Binder replacements at the surface of SigW

The target is the ECF RNA polymerase sigma factor SigW.

Target sequence: MDLTQLIELYRGPLVGLIAAWGAPWNDAAEIAQDSFAEAYLSRESCRGLWSEPEVFGPWLSGVARNRYRNWARSRKRRRNHVVSVEATTLESVAAPADPEPAPQLEKLRSAIDQLPLKQRQVVLMHYLEETSIKEVAVLLSLREKTVEGRLYQARKALRRMLDGKVSTTQIGRMLLCL

Starting binder: MSIKEMARRVRELRREYHEAKERGDLEGLERTLKEVEELFEEVKENTEDEDKKFLLLIDLFTMKSELKRAIRRVRASQ

Predicted structure:
Amino acid sequence: MDLTQLIELYRGPLVGLIAAWGAPWNDAAEIAQDSFAEAYLSRESCRGLWSEPEVFGPWLSGVARNRYRNWARSRKRRRNHVVSVEATTLESVAAPADPEPAPQLEKLRSAIDQLPLKQRQVVLMHYLEETSIKEVAVLLSLREKTVEGRLYQARKALRRMLDGKVSTTQIGRMLLCL
Amino acid sequence: MSIKEMARRVRELRREYHEAKERGDLEGLERTLKEVEELFEEVKENTEDEDKKFLLLIDLFTMKSELKRAIRRVRASQ
Repeated sequence: MDLTQLIELYRGPLVGLIAAWGAPWNDAAEIAQDSFAEAYLSRESCRGLWSEPEVFGPWLSGVARNRYRNWARSRKRRRNHVVSVEATTLESVAAPADPEPAPQLEKLRSAIDQLPLKQRQVVLMHYLEETSIKEVAVLLSLREKTVEGRLYQARKALRRMLDGKVSTTQIGRMLLCL
Repeated sequence: MSIKEMARRVRELRREYHEAKERGDLEGLERTLKEVEELFEEVKENTEDEDKKFLLLIDLFTMKSELKRAIRRVRASQ
């Protein structure tokens, strides 16, 4: 599998996984990009044949978790400092700010935060970057049927939390707009 | 196109993306997405420097994802 194929296979699901850990989408996308760069540039430290999906996936995930922890620690420090300079620098490094979400979208985000972690992971991985169930399964080292089952339970739970007023199709559309 | 020129073009596309997003310019976002996709294919064929090539590919792939998301959000707001 060549490098372009590895990017296509893993980047989307990785963004969703980082978002599930707790990073807003824009930060998750940046962390994912940095993790890919680090994993690639340090690929000679990877055990096994790094170009194989079964080898690169866990390696990439490990790099991403380390970078997420560093990001989370730094974010906590920035909050405590209430620094206009730090906030300005963070905004100029981060992607442009998204518009304020609609009230329904805020309710969906709150509902997602209440999902069990395994359900939250697959929802965010599948929908934030439009990744396939296969791509999610590969990164998590799960069977596709397991991912399908978790998605089904997650959508059912989200509908219940939204009082059944939103169809499964509408939930999917709302998730693509997060 | 040299790898250095490709890097400059990536930065130009990043500015175009930010400007189009700030204005909610759907046509600008769609145009920028097409240009990002075209440059992605050009960078894939470069053989000068594999490390720089990879960094450009991941940046372009990231920008493609950001552009698609921005387009969806603009369309949803109409």

All structures and binding outcomes here are computed predictions, not experimental measurements.

The first step, R69F, replaces an arginine in the binder's third helix that touches the target's W25 and L178, pairs with D98 and hydrogen-bonds to the L178 backbone. In the prediction, the variant seems to bind far less strongly than the running best, here the starting binder. No reliable complex emerges, perhaps because phenylalanine cannot supply arginine's polar bonds.

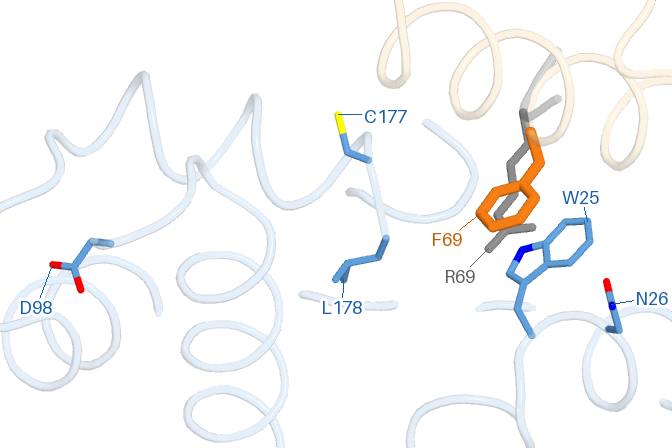
R69F beside target W25, D98 and L178, with the old side chain gray, the new one orange and target residues blue. The close-ups each come from a single predicted structure, whose polar contacts are dashed; only those that persist from model to model count as bonds in the text.

K21I replaces a first-helix lysine that touches the target's P96, hydrogen-bonds to its backbone and pairs with D98. With this replacement, the running best is expected to be roughly matched, and it stays. Isoleucine finds no lasting partner, which suggests that the lysine's contacts contribute little.

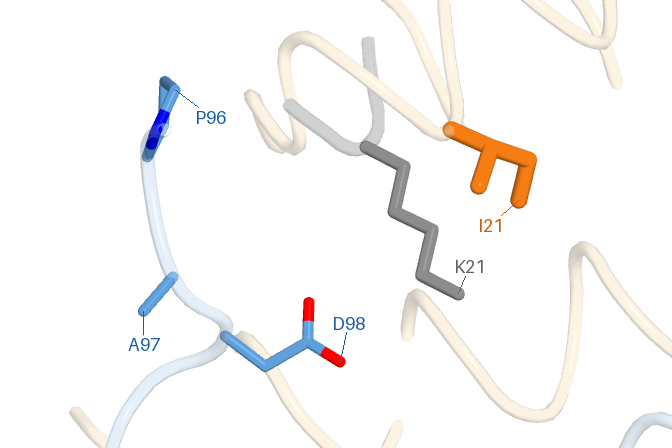
K21I near target P96, A97 and D98.

E66Y+R73K changes two third-helix residues: E66 rests against the target's W25, while R73 touches D98 and hydrogen-bonds to the P99 and C177 backbones. This binder is predicted to bind about as strongly as the running best, which stays. Tyrosine touches target W25 and A29, while lysine retains the positive charge without a persistent contact. A gain at one position could mask a loss at the other.

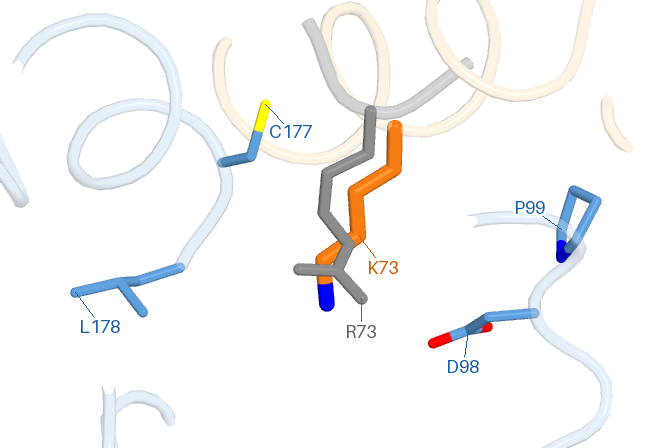
R73K near target D98, P99 and C177.

H18Q replaces a first-helix histidine lying against the target's P96. Calculations indicate little effect on complex formation, and H18 is retained. Glutamine makes no regular contact, and binder K21 also stops leaning on P96, so this patch appears dispensable.

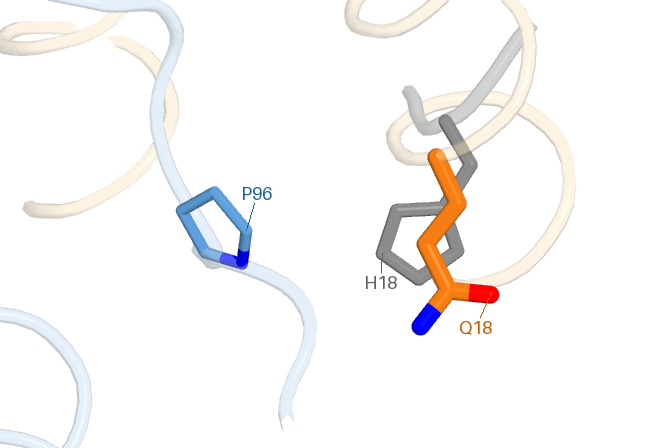
H18Q near target P96.

K21R lengthens the positive side chain that meets the target's P96 and D98. Predicted binding resembles that of the running best, which is unchanged. Arginine holds neither contact, again suggesting that little depends on them.

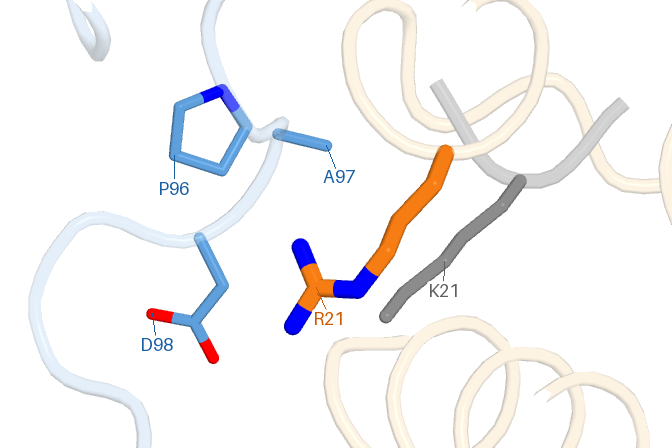
K21R near target P96, A97 and D98.

R73E reverses the charge of the residue touching the target's D98 and the P99 and C177 backbones. The computed binding outlook is negative, and the replacement is dropped. The binder has no dependable placement. Since the variant containing lysine was tolerated, a plausible cause is glutamate's repulsion by D98 and its inability to donate side-chain hydrogen bonds.

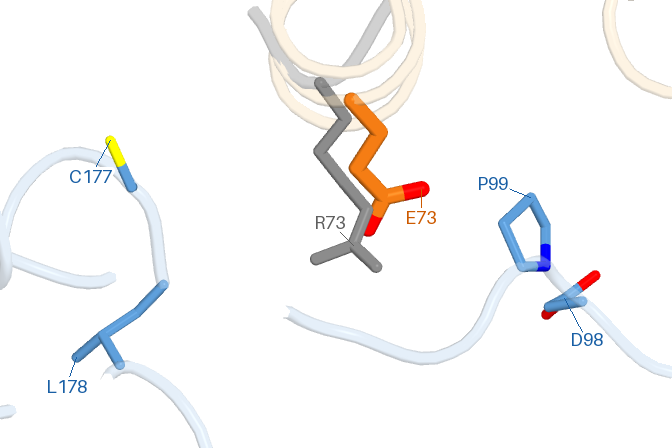
R73E near target D98, P99 and C177.

H18P puts proline in place of the histidine touching the target's P96. The modelled variant seems to bind about as strongly as the running best and is not adopted. Its proline stays clear of the target. Although proline usually disturbs helices, binding appears insensitive to it here.

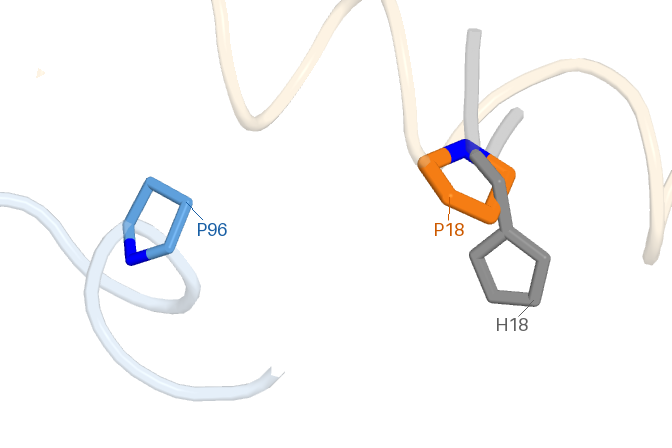
H18P near target P96.

E50D shortens an acidic third-helix residue that only grazes the target's Y40. The variant is expected to match the running best, which stays. Aspartate grazes Y40 too, so the length of this peripheral side chain probably matters little.

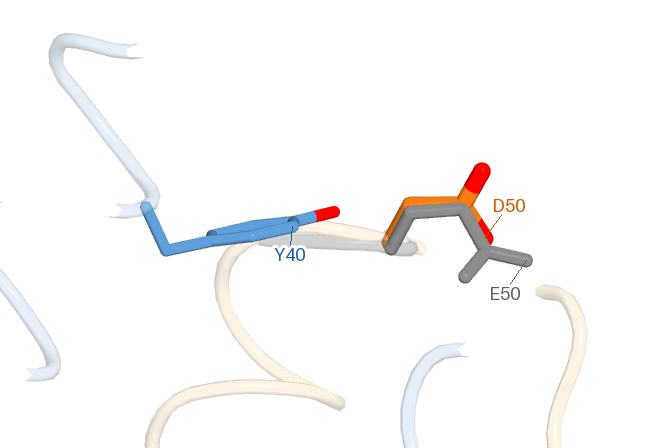
E50D beside target Y40.

R69W substitutes tryptophan for the arginine linking the target's W25, D98 and L178. This binder is predicted to bind far more weakly than the running best and is discarded. Its position on the target is unresolved. A large, rigid ring presumably cannot replace arginine's flexible reach and charge.

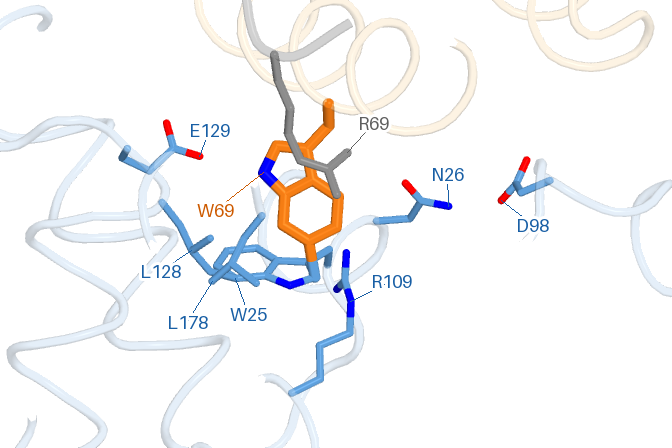
R69W among target W25, D98, L128 and L178.

K44L+A76K replaces a second-helix lysine touching the target's T4 and a third-helix alanine brushing C177. Calculations indicate that the pair strongly disfavors complex formation, and neither is kept. With no trustworthy complex to inspect, the loss cannot be assigned to either replacement.

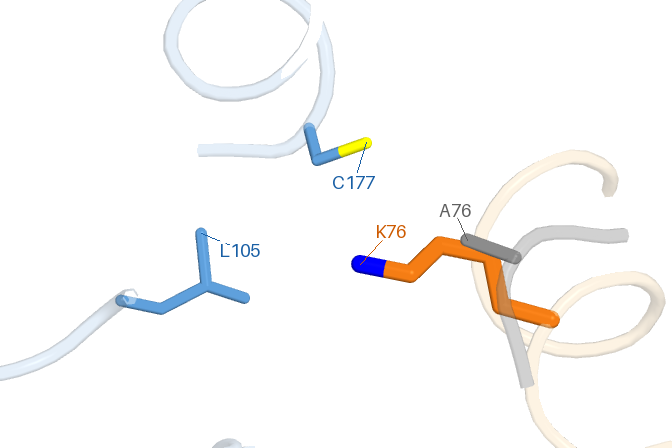
A76K near target L105 and C177.

L55V shortens a third-helix leucine resting on the target's A37. Predicted binding trails that of the running best, so leucine stays. Valine loses sustained contact, and binder T62 no longer lies against target Q33. Leucine's extra length is probably needed to reach this nonpolar surface.

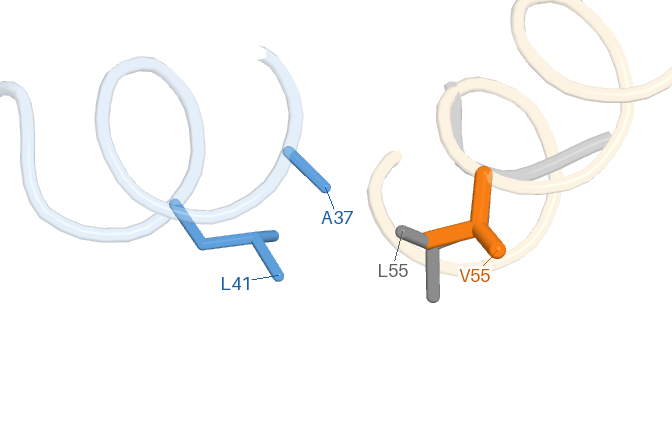
L55V near target A37 and L41.

K44L+F54L removes the lysine touching the target's T4 and a third-helix phenylalanine contacting L3, I7, F36 and Y40. The computed outlook is strongly negative, and the pair is dropped. No convincing arrangement emerges. K44L is common to this pair and K44L+A76K, which makes it a suspect, but it is never tested alone.

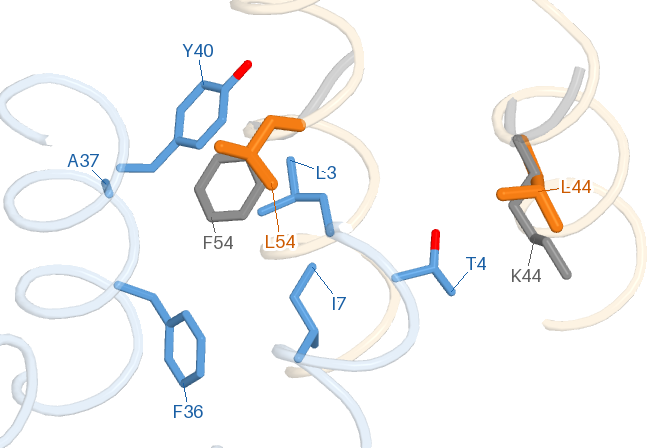
F54L+K44L, laid onto the earlier design's pose, near target L3, T4, I7, F36 and Y40.

R69L places leucine where arginine meets the target's W25, D98 and L178. In the prediction, the variant seems to bind far less strongly than the running best and is set aside. The complex is again uncertain. Aromatic and aliphatic substitutes fare alike, suggesting that nonpolar contact alone is insufficient here.

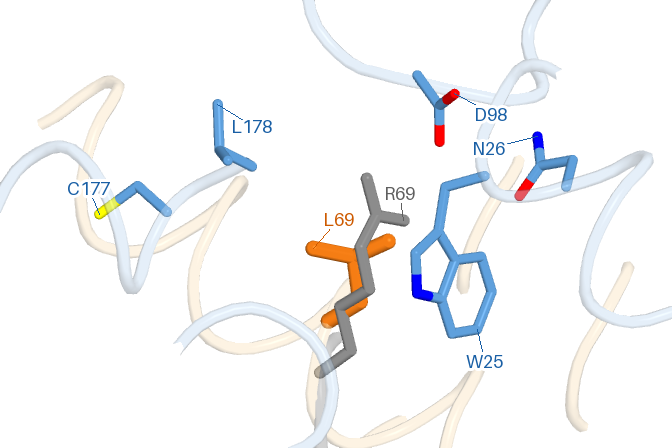
R69L near target W25, D98 and L178.

F61M replaces a third-helix phenylalanine touching the target's I7, E8 and R11. The variant is expected to outperform the running best and takes its place. Methionine keeps I7 and E8 but releases R11. Its slender, flexible chain may fit this partly charged surface better than a rigid ring.

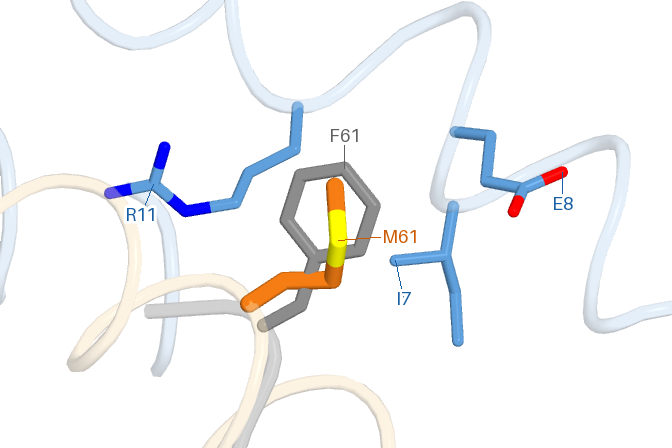
F61M beside target I7, E8 and R11.

F54G, made with M61 in place, removes the ring contacting the target's L3, I7, F36 and Y40. This binder is predicted to bind more strongly and becomes the running best. Glycine only skims target L3 and Y40, but its neighbors rearrange. The binder's E50 backbone hydrogen-bonds to target Y40, which binder D51 releases, while D51 and L55 rest against target L41. Removing bulk may let this end of the helix settle more favorably.

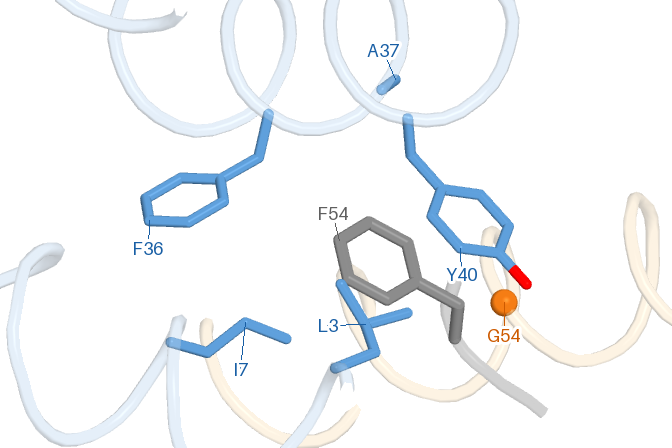
F54G near target L3, I7, F36 and Y40.

K21R+G24P changes a first-helix lysine and a loop glycine, neither of which now maintains contact with the target. Calculations indicate that the pair favors complex formation, and both are carried forward. Arginine just brushes target N26, and proline makes no lasting contact. Elsewhere, binder I58 reaches target A37, and binder E66 gains a salt bridge to R11 and a hydrogen bond to W25. Proline may stiffen the loop, but although K21R alone was neutral, that was in an earlier design, so the credit remains shared.

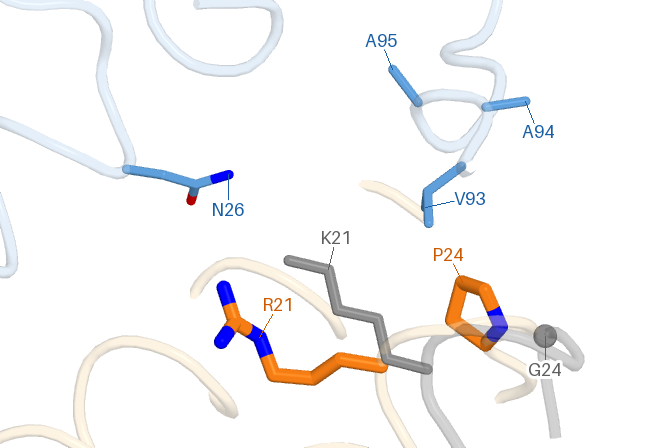
K21R+G24P near target N26, V93, A94 and A95.

G54I adds a branched side chain where glycine skims the target's L3 and Y40. Predicted binding falls far behind the running best, so glycine stays. Isoleucine contacts both residues, but the binder loses the E50 backbone bond to target Y40 and the D51 contact with L41. As with the original phenylalanine, bulk here seems to obstruct a better arrangement of the neighbors.

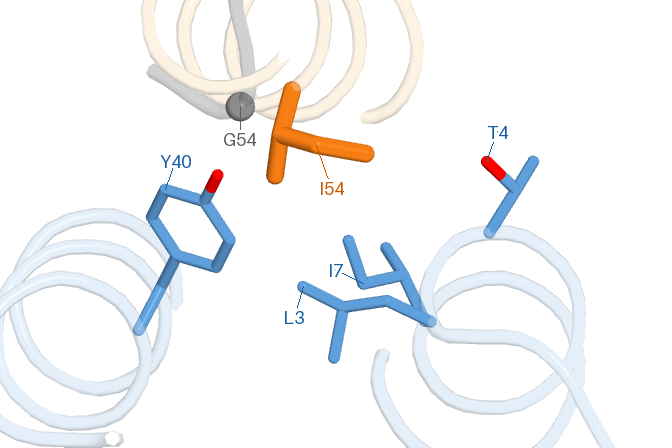
G54I beside target L3, I7 and Y40.

E66R reverses the charge of the glutamate now paired with the target's R11 and hydrogen-bonded to W25. The computed outlook is strongly negative, and glutamate is retained. Arginine turns to target A29 and D98, and binder R69 loses W25. The new salt bridge to D98 apparently cannot offset these losses. Uncharged tyrosine was tolerated earlier alongside R73K, so a positive charge near target R11 may be the particular problem.

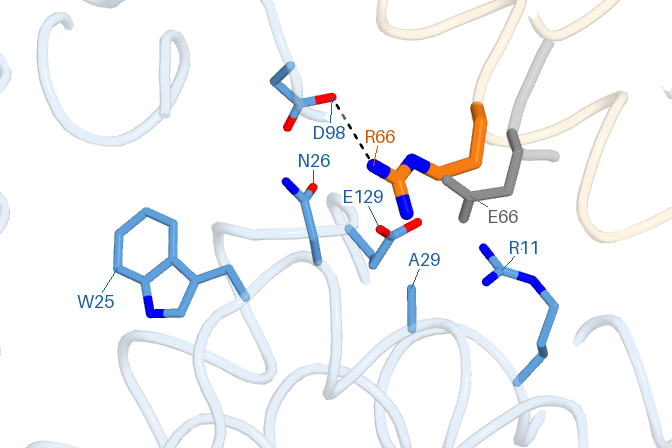
E66R among target R11, W25, A29 and D98.

The overall best design carries K21R+G24P+F54G+F61M. It is predicted to bind far better than the starting binder, with a confidently modelled interface.

Final binder: MSIKEMARRVRELRREYHEARERPDLEGLERTLKEVEELFEEVKENTEDEDKKGLLLIDLMTMKSELKRAIRRVRASQ

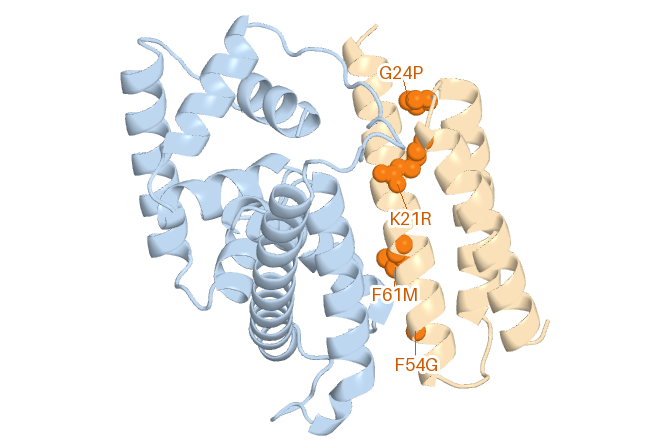
The whole final complex, with the target pale blue, the binder pale orange and side chains that differ from the start as orange spheres.

The predictions favor a binder whose third helix carries the interface. At one end, binder L55, I58 and M61 cover the target surface formed by L3, I7, F36, A37 and L41. Position 55 prefers leucine to the shorter valine, 61 prefers flexible methionine to phenylalanine, and 54 does best with no side chain. Binder D51 pairs with target R43 and D59 hydrogen-bonds to Q33, though neither was varied, nor was I58.

Farther along, the predictions favor glutamate at binder position 66, facing target R11 and W25, and arginine at 69, lying against W25 and bonding to the backbones of L175, L176 and L178. Position 73 appears to need a positive side chain near target D98. Positions 18, 21 and 50 tolerate the single replacements tried, and R21 with P24 is favored as a pair. The predictions argue against nonpolar residues at 69, charge reversal at 66 or 73, and bulk at 54, and they suggest caution with K44L.